# Editing a minibinder against archaeal elongation factor 1-beta

The target is archaeal elongation factor 1-beta, a nucleotide exchange factor in protein synthesis. Its binding site is a patch of strands and loops with both hydrophobic and charged side chains.

Target sequence, possibly a single domain: MGEVLVTYKIMPEGVETDLDGLLSKIKEKINVERIEKEPIAFGLVALKVSVRVEDAGRATEEIEKFLSELTEVGSVEVVEMTRLL

Starting minibinder, 94 residues: SSEIEEIIRAIIRALRQNNPEAAIDYIVELQERLEGEPIDPEIRELLVVIRAMRAELKKMAADGDGAGERVLSEEEVEEMIRVLELLLEVIENN

The predicted pose of the binder on its target:
């Protein structure tokens, strides 16, 4: 019926991780609606990526798994879900 | 657990004593204790931050080695302690 906007907070493996390269890999597999870079600490910067999915559930978990399996990713967590009209 | 909490407190003490080498040793022990466990996403995120903290401490220790001078700025120590206190809070609530 409606789509959900899911926002993933993605911590890179480390401070030397190529964030633009990581983002390019993500965009190859996932239709990214919104991108934000969030400075964290000690030069570490997180990517916040928002994705439209149909009814959250299996799709949300599959995307999270895909992201967590990238070697450039240190952690991933869903930080926001917003149901779209 | 109390063991993990004691290690975190030891890191904080080492930082307050301007002893980056001891802080690094305790961080390594912390990482080993938490590695491989199914852990809360908040803790996993903080462990990434702590890995970055460890790298920063190594850089600071290397830069100051030849001078015998304290290598940690008060501002950096405060930032590191803040992260460690957040980790303590998350662990205590899990």
């Amino acid at each position: 019926m409606g789509e959900v906007l899911v926002t993933y907070k993605i911590m890179p493996e480390g401070v030397e991780t190529d964030l633009d390269g990581l983002l390019s890999k993500i965009k190859e597999k996932i239709n990214v609606e919104r991108i934000e870079k969030e400075p964290i600490a000690f030069g570490l910067v997180a990517l916040k990526v928002s994705v439209r999915v149909e009814d959250a559930g299996r799709a949300t978990e599959e995307i999270e798994k895909f992201l967590s399996e990238l070697t450039e990713v240190g952690s991933v967590e869903v930080v926001e879900m917003t149901r779209l009209l | 657990s109390s063991e993990i909490e004691e290690i975190i407190r030891a890191i904080i003490r080492a930082l307050r004593q301007n002893n980056p080498e001891a802080a690094i040793d305790y961080i390594v022990e912390l990482q080993e204790r938490l590695e491989g466990e199914p852990i809360d996403p908040e803790i996993r995120e903080l462990l990434v931050v702590i890995r970055a903290m460890r790298a920063e401490l190594k850089k600071m220790a290397a830069d100051g080695d030849g001078a015998g001078e304290r290598v940690l700025s008060e501002e950096e120590v405060e930032e590191m302690i803040r992260v460690l206190e957040l980790l303590l809070e998350v662990i205590e609530n899990n």

All structures and binding effects here are computed predictions, not experimental results.

The binder presents helices 3 and 4. Its V49, A52, M53, E79, M80 and V83 surround target F42, while V48 rests on target M11, L44 and G74. Binder E45 and R51 form salt bridges with target K9 and E13, respectively. Edits always refer to the binder and are made on the working design, the best so far, which is initially the starting sequence.

## Design 1: P41A/E45Q/V49I/V83Q

These edits give a predicted loss. Binder Q45 keeps its contact with target M11 but lacks the charge to pair with K9, and A41 no longer rests on target E77. Binder I49 and Q83 reach additional target residues, apparently without making up the difference.

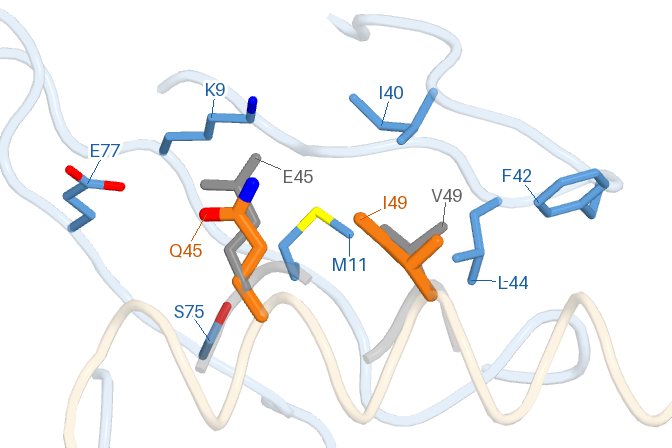
E45Q/V49I is shown near target K9, M11 and F42, with old side chains gray, new ones orange and target residues blue. Each close-up shows one of several predicted models, with close polar atoms joined by dashes; only those that persist from model to model count as bonds in the text.

## Design 2: E45K/V48I/A52I/E79R

The predicted loss is large. The binder cannot be placed reliably, so its new contacts are unknown. Lysine at binder position 45 may repel target K9, and isoleucine may overfill the space that A52 occupies against target F42 and L44.

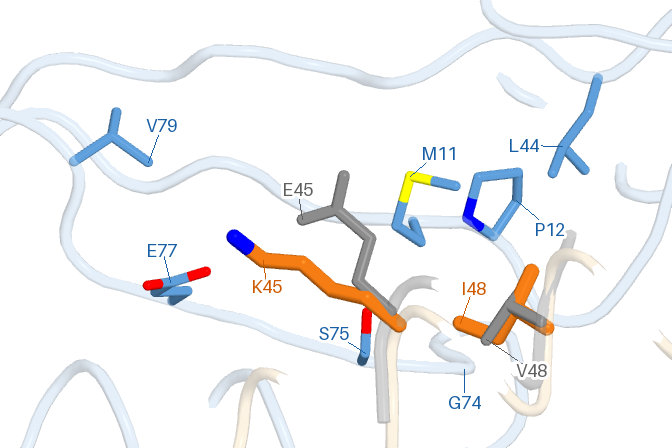
E45K/V48I is overlaid on the working design's pose near target M11, L44 and E77.

## Design 3: R44Y/E45R/V48F/E79I

This combination brings a large predicted loss, with no dependable model of the complex. E45R reverses the charge facing target K9, while V48F introduces a broad ring where a compact valine meets target M11 and L44. Either could disturb the fit.

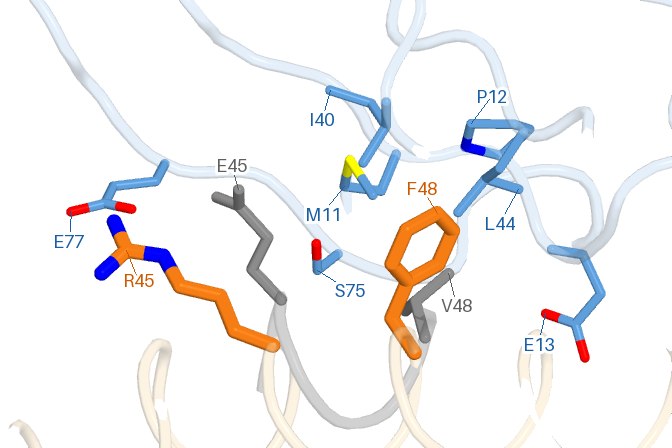
V48F/E45R is superimposed on the working design's pose beside target M11, L44 and E77.

## Design 4: E42N/R51L/A52S/M80H

A large predicted loss follows, and the binder's placement is uncertain. Leucine cannot reproduce the salt bridge and backbone hydrogen bond that binder R51 makes with target E13. A52S and M80H also add polarity where the working design meets the nonpolar ring of target F42.

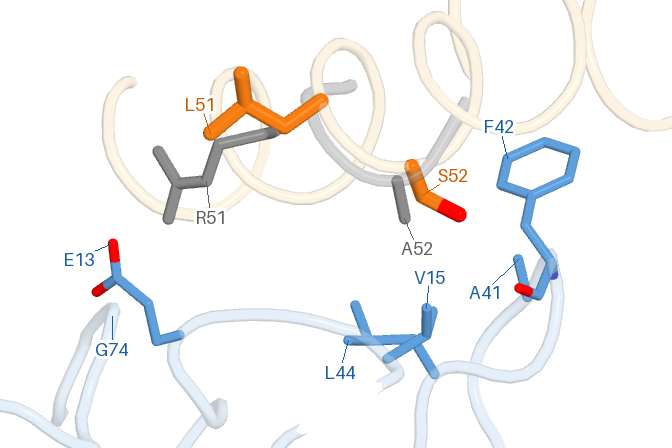
A52S/R51L is laid over the working design's pose near target E13, F42 and L44.

## Design 5: E37R/P41A/E78R/L87F

Predicted binding is essentially unchanged, and the edits are not kept. Binder A41 touches target E77 as the proline does, and the other edited positions have no lasting target contact before or after. Proline therefore seems dispensable at position 41.

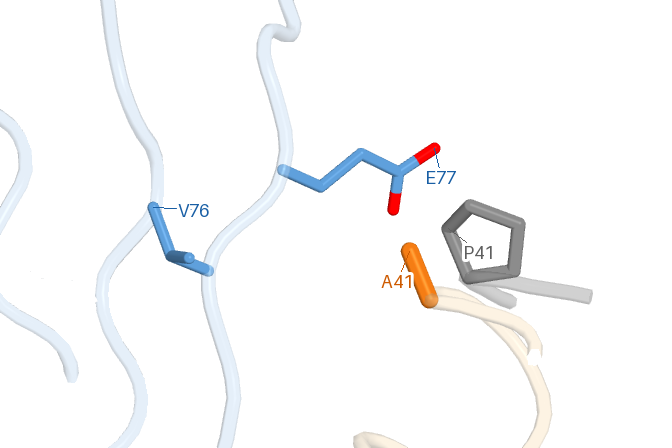
P41A is shown beside target V76 and E77.

## Design 6: P41L/E45A/R51D/E79L

The result is a predicted loss. The salt bridges to target K9 and E13 disappear, and binder D51 only grazes E13, whose charge it now shares. Binder L79 still meets target F42, but A52 and V83 lose it, suggesting that the disturbance spreads beyond the edited positions.

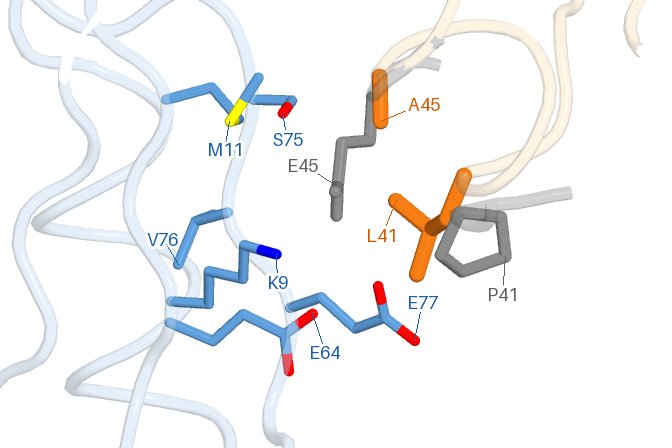
E45A/P41L appears with target K9, M11, V76 and E77.

## Design 7: P41R/E42S/M53L/V83A

Together these produce a large predicted loss, leaving no trustworthy bound structure. In the working design, binder M53 and V83 both lie against target F42. Reshaping one and shortening the other may loosen that enclosure, though the other edits could contribute.

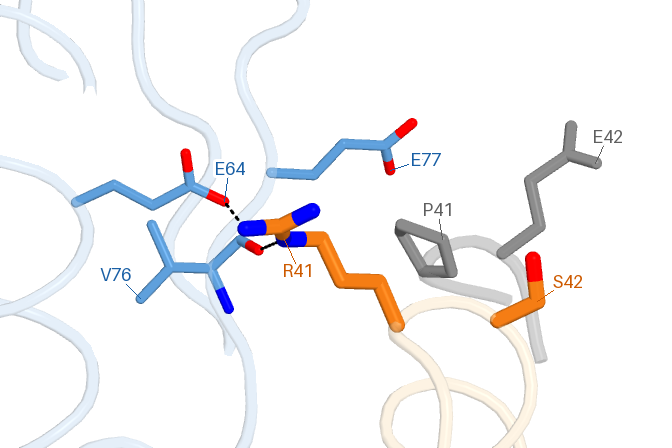
P41R/E42S is drawn with target E64, V76 and E77.

## Design 8: R44K/E45K/E79M/M80Q

This design shows a large predicted loss. Binder K45 pairs with target E77, replacing the glutamate's contacts with K9 and M11. Binder position 44 slips off target S75, and A52 loses target F42. A new salt bridge has to be weighed against the contacts that vanish alongside it.

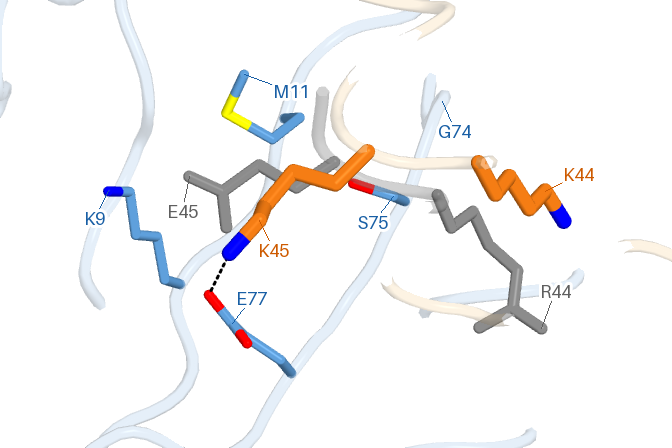
E45K/R44K is shown among target K9, M11, S75 and E77.

## Design 9: P41L/E42R/R51S/A52L

A large loss is predicted, and the binding geometry is unresolved. R51S removes the charge that pairs with target E13, while A52L may crowd target F42 and L44. Both explanations rest on the old contacts alone.

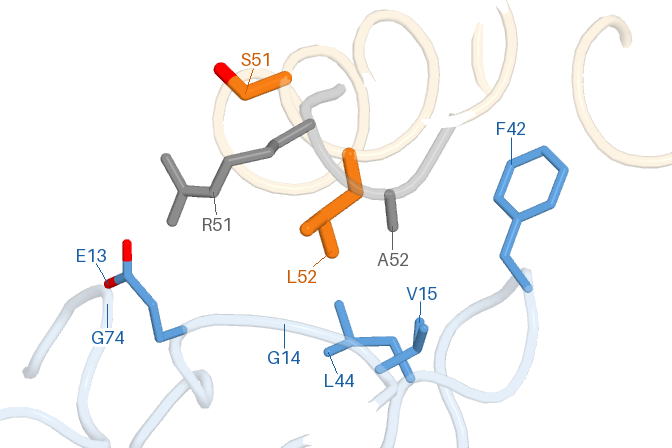
A52L/R51S is placed on the working design's pose near target E13, F42 and L44.

## Design 10: P41A/V48I/V49I/A55R

These edits give a predicted gain, and all enter the working design. Binder R55 forms a salt bridge with target E16, where alanine has no stable contact. I48 keeps the valine's partners, while I49 extends from target F42 to I40 and L44, plausibly filling the hydrophobic patch better. A41 only brushes target S75 and V76.

Elsewhere, binder E79 gains a hydrogen bond to the backbone of target F42, and R51 loses its own to target E13. Only A55R has not appeared before, but that does not isolate its effect.

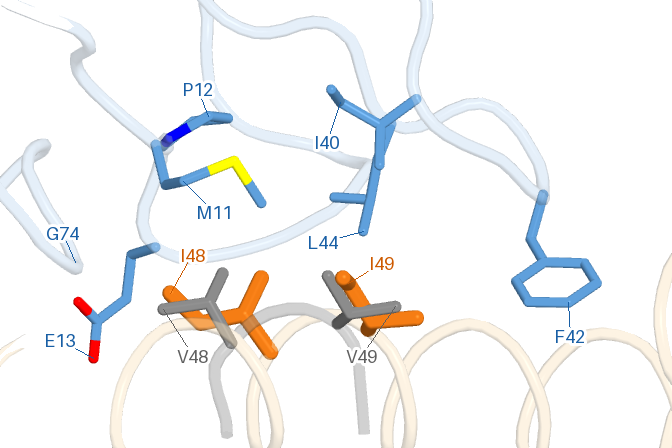
V48I/V49I appears with target M11, I40, F42 and L44.

## Design 11: E45Y/I48M/A52Q/M53I

Against the new working design, this is a large predicted loss. Binder Y45 touches target K9 without pairing charges, positions 48 and 49 leave target L44, and Q52 trades target F42 for V15. The salt bridge to target E16 also goes, and binder R51 re-engaging E13 apparently cannot compensate.

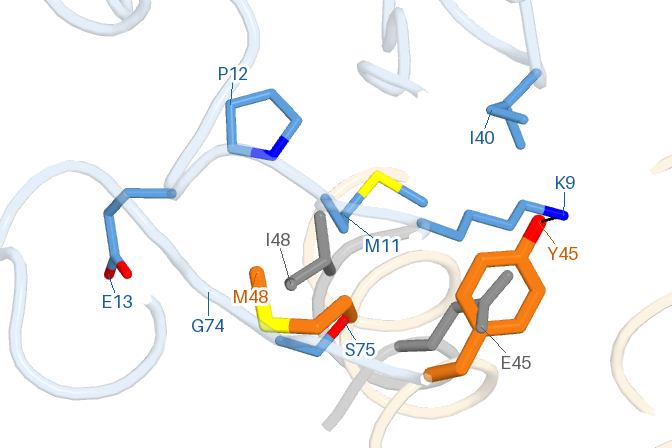
I48M/E45Y is shown beside target K9, M11, E13 and G74.

## Design 12: I48W/I49L/A52F/R55D

The outcome is a large predicted loss, without a reliable placement. Aromatic rings at binder positions 48 and 52 may be too bulky for the helix to lie against target L44. R55D also turns an attraction to target E16 into a likely repulsion.

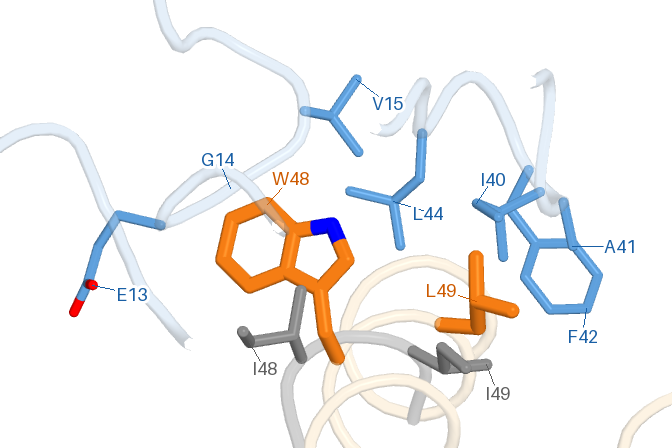
I48W/I49L is overlaid on the working design's pose near target I40, F42 and L44.

## Design 13: I27T/D40S/E45M/N94Q

Here the prediction is a loss. Of the edited positions, only 45 steadily touches the target, making it the likeliest cause: methionine retains target M11 but gives up the salt bridge to K9. Binder E79 also leaves target F42 and I49 leaves L44, although binder E56 and V83 pick up contacts nearby.

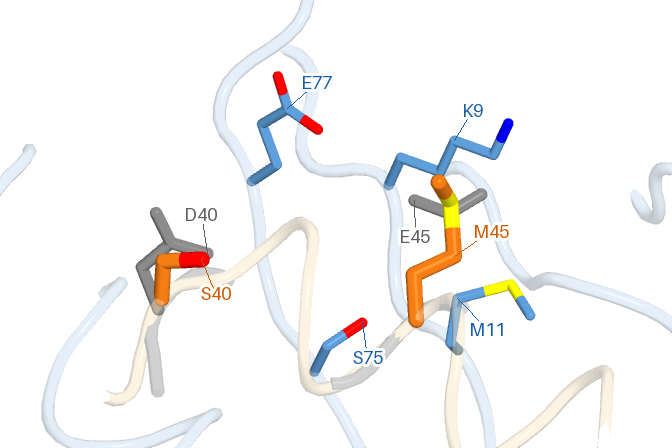
E45M/D40S is drawn with target K9, M11, S75 and E77.

## Design 14: A41L/E45F/A52R/R55K

This set leads to a large predicted loss, and the complex is too uncertain to interpret. R55K preserves charge, but E45F removes the acidic partner of target K9. A52R puts a long, charged side chain where alanine sits against hydrophobic target residues, probably a poor match.

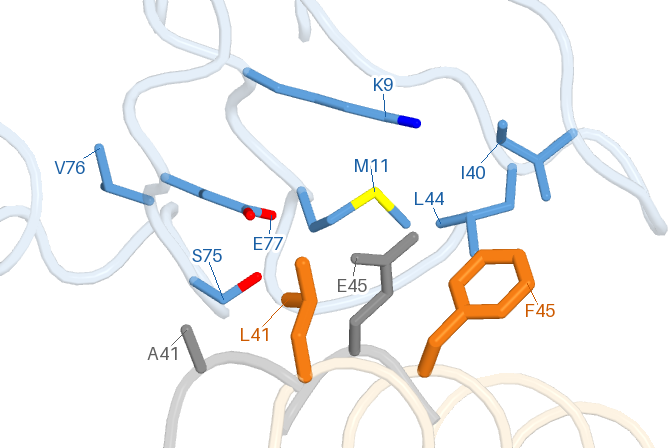
E45F/A41L is superimposed on the working design's pose beside target K9, M11 and E77.

## Design 15: A41V/E45P/A52I/E79Q

The edits amount to a large predicted loss. Binder P45 cannot pair with target K9 and may strain helix 3. I52 contacts target V15 in place of F42, while I48 and I49 both lose target L44, as though added bulk displaces the helix. Binder Q79 loses the hydrogen bond to the target backbone.

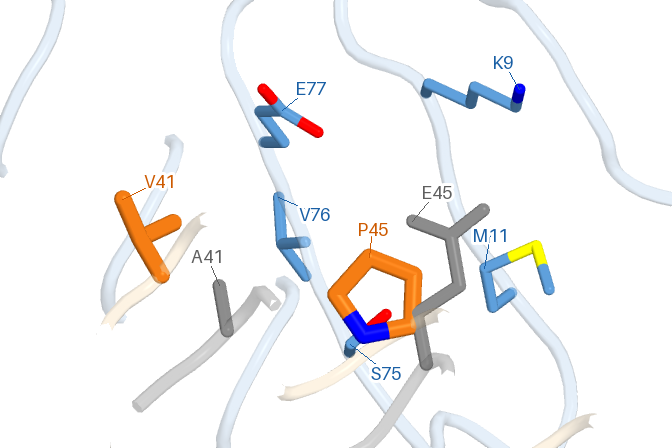
E45P/A41V appears near target K9, M11 and E77.

## Design 16: E45L/I49F/R51H/E79I

A large predicted loss results. Binder L45 and I79 still touch the target, but hydrocarbon side chains can supply neither the salt bridge to K9 nor the hydrogen bond to F42. Binder F49 exchanges target F42 for M11, which I48 loses, hinting that the ring competes with its neighbor for room.

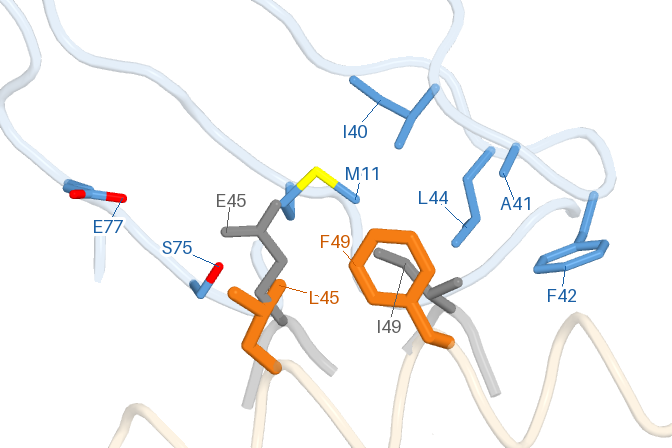
I49F/E45L is shown among target M11, I40, F42 and L44.

## Design 17: E32A/E76L/M80S/L86E

This combination brings a predicted gain and becomes the working design. Binder L76 settles against target F42, which the glutamate does not steadily touch. S80 maintains contact with F42, and binder E79 adds target A41. Positions 32 and 86 stay off the interface. Extra nonpolar cover for the ring is a plausible explanation, though E76L is never tested alone.

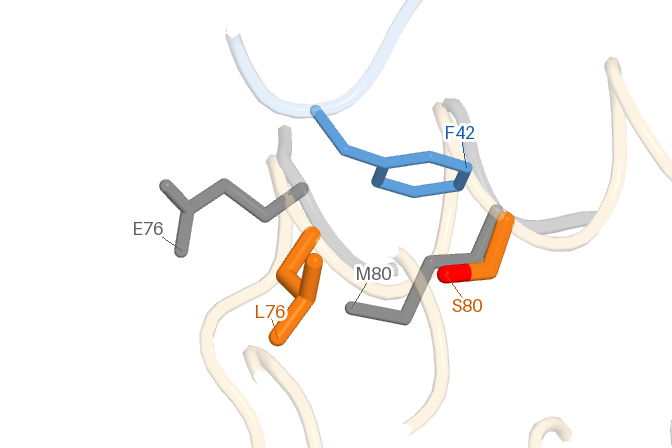
M80S/E76L is drawn beside target F42.

## Design 18: R44K/I48V/I49Y/S80L

Relative to design 17, the predicted loss is large. Binder V48 and L80 keep their positions' partners, but Y49 gives up target F42 and L44 while gaining M11, which binder E45 loses. K44 only skims target S75. Although binder R51 regains target E13, the pattern resembles design 16 and suggests that a ring fits poorly at position 49.

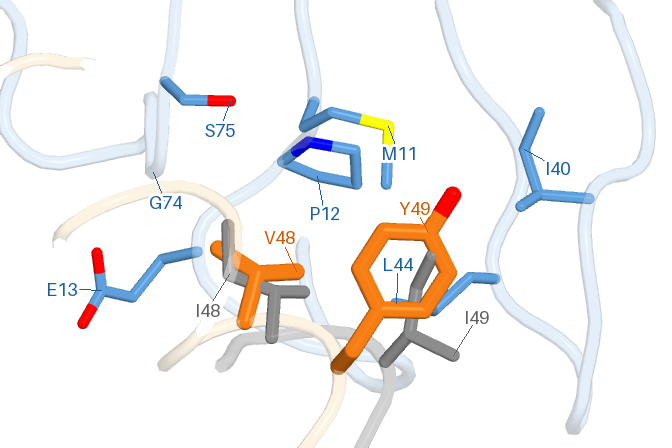
I48V/I49Y appears with target M11, I40, L44 and G74.

## The best design and what the target wants

Design 17 is the best overall, carrying E32A/P41A/V48I/V49I/A55R/E76L/M80S/L86E for a predicted gain over the start.

Final sequence: SSEIEEIIRAIIRALRQNNPEAAIDYIVELQARLEGEPIDAEIRELLIIIRAMRRELKKMAADGDGAGERVLSEELVEESIRVLEELLEVIENN

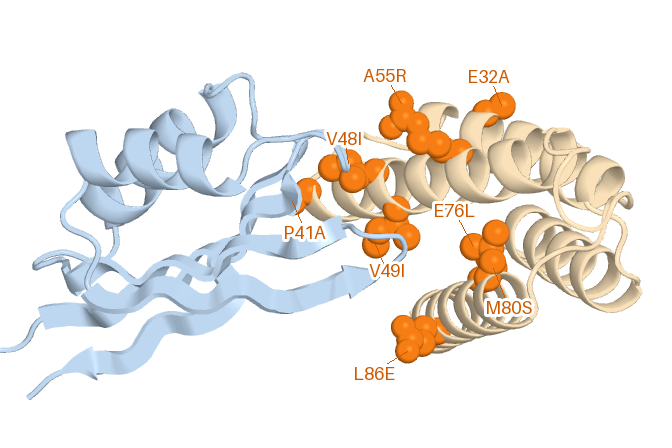
The final complex shows the target in pale blue and the binder in pale orange, with side chains that differ from the start as orange spheres.

Because the edits come in groups, preferences at single positions are inferences. The predictions favor a closely fitted hydrophobic center, with binder I48 against target M11, L44 and G74, and I49 against target I40, F42 and L44. Isoleucine is no guarantee, as designs 1 and 2 show, but aromatic rings at either position always accompany large predicted losses. So does every replacement of binder A52, even serine, suggesting a need for a side chain both small and nonpolar.

The predictions also favor surrounding target F42, using binder M53, L76, S80 and V83 alongside that center. Glutamate suits binder position 79, where it can both touch F42 and hydrogen-bond to its backbone.

At the edges, the favored arrangement has binder R44 on target S75, R55 paired with target E16, and E45 paired with target K9. Every design that replaces E45 shows a predicted loss, even though that glutamate lies near the like-charged target E77. The predictions thus argue against removing the acids at binder positions 45 and 79, reversing the edge charges, or adding bulky side chains at 48, 49 and 52.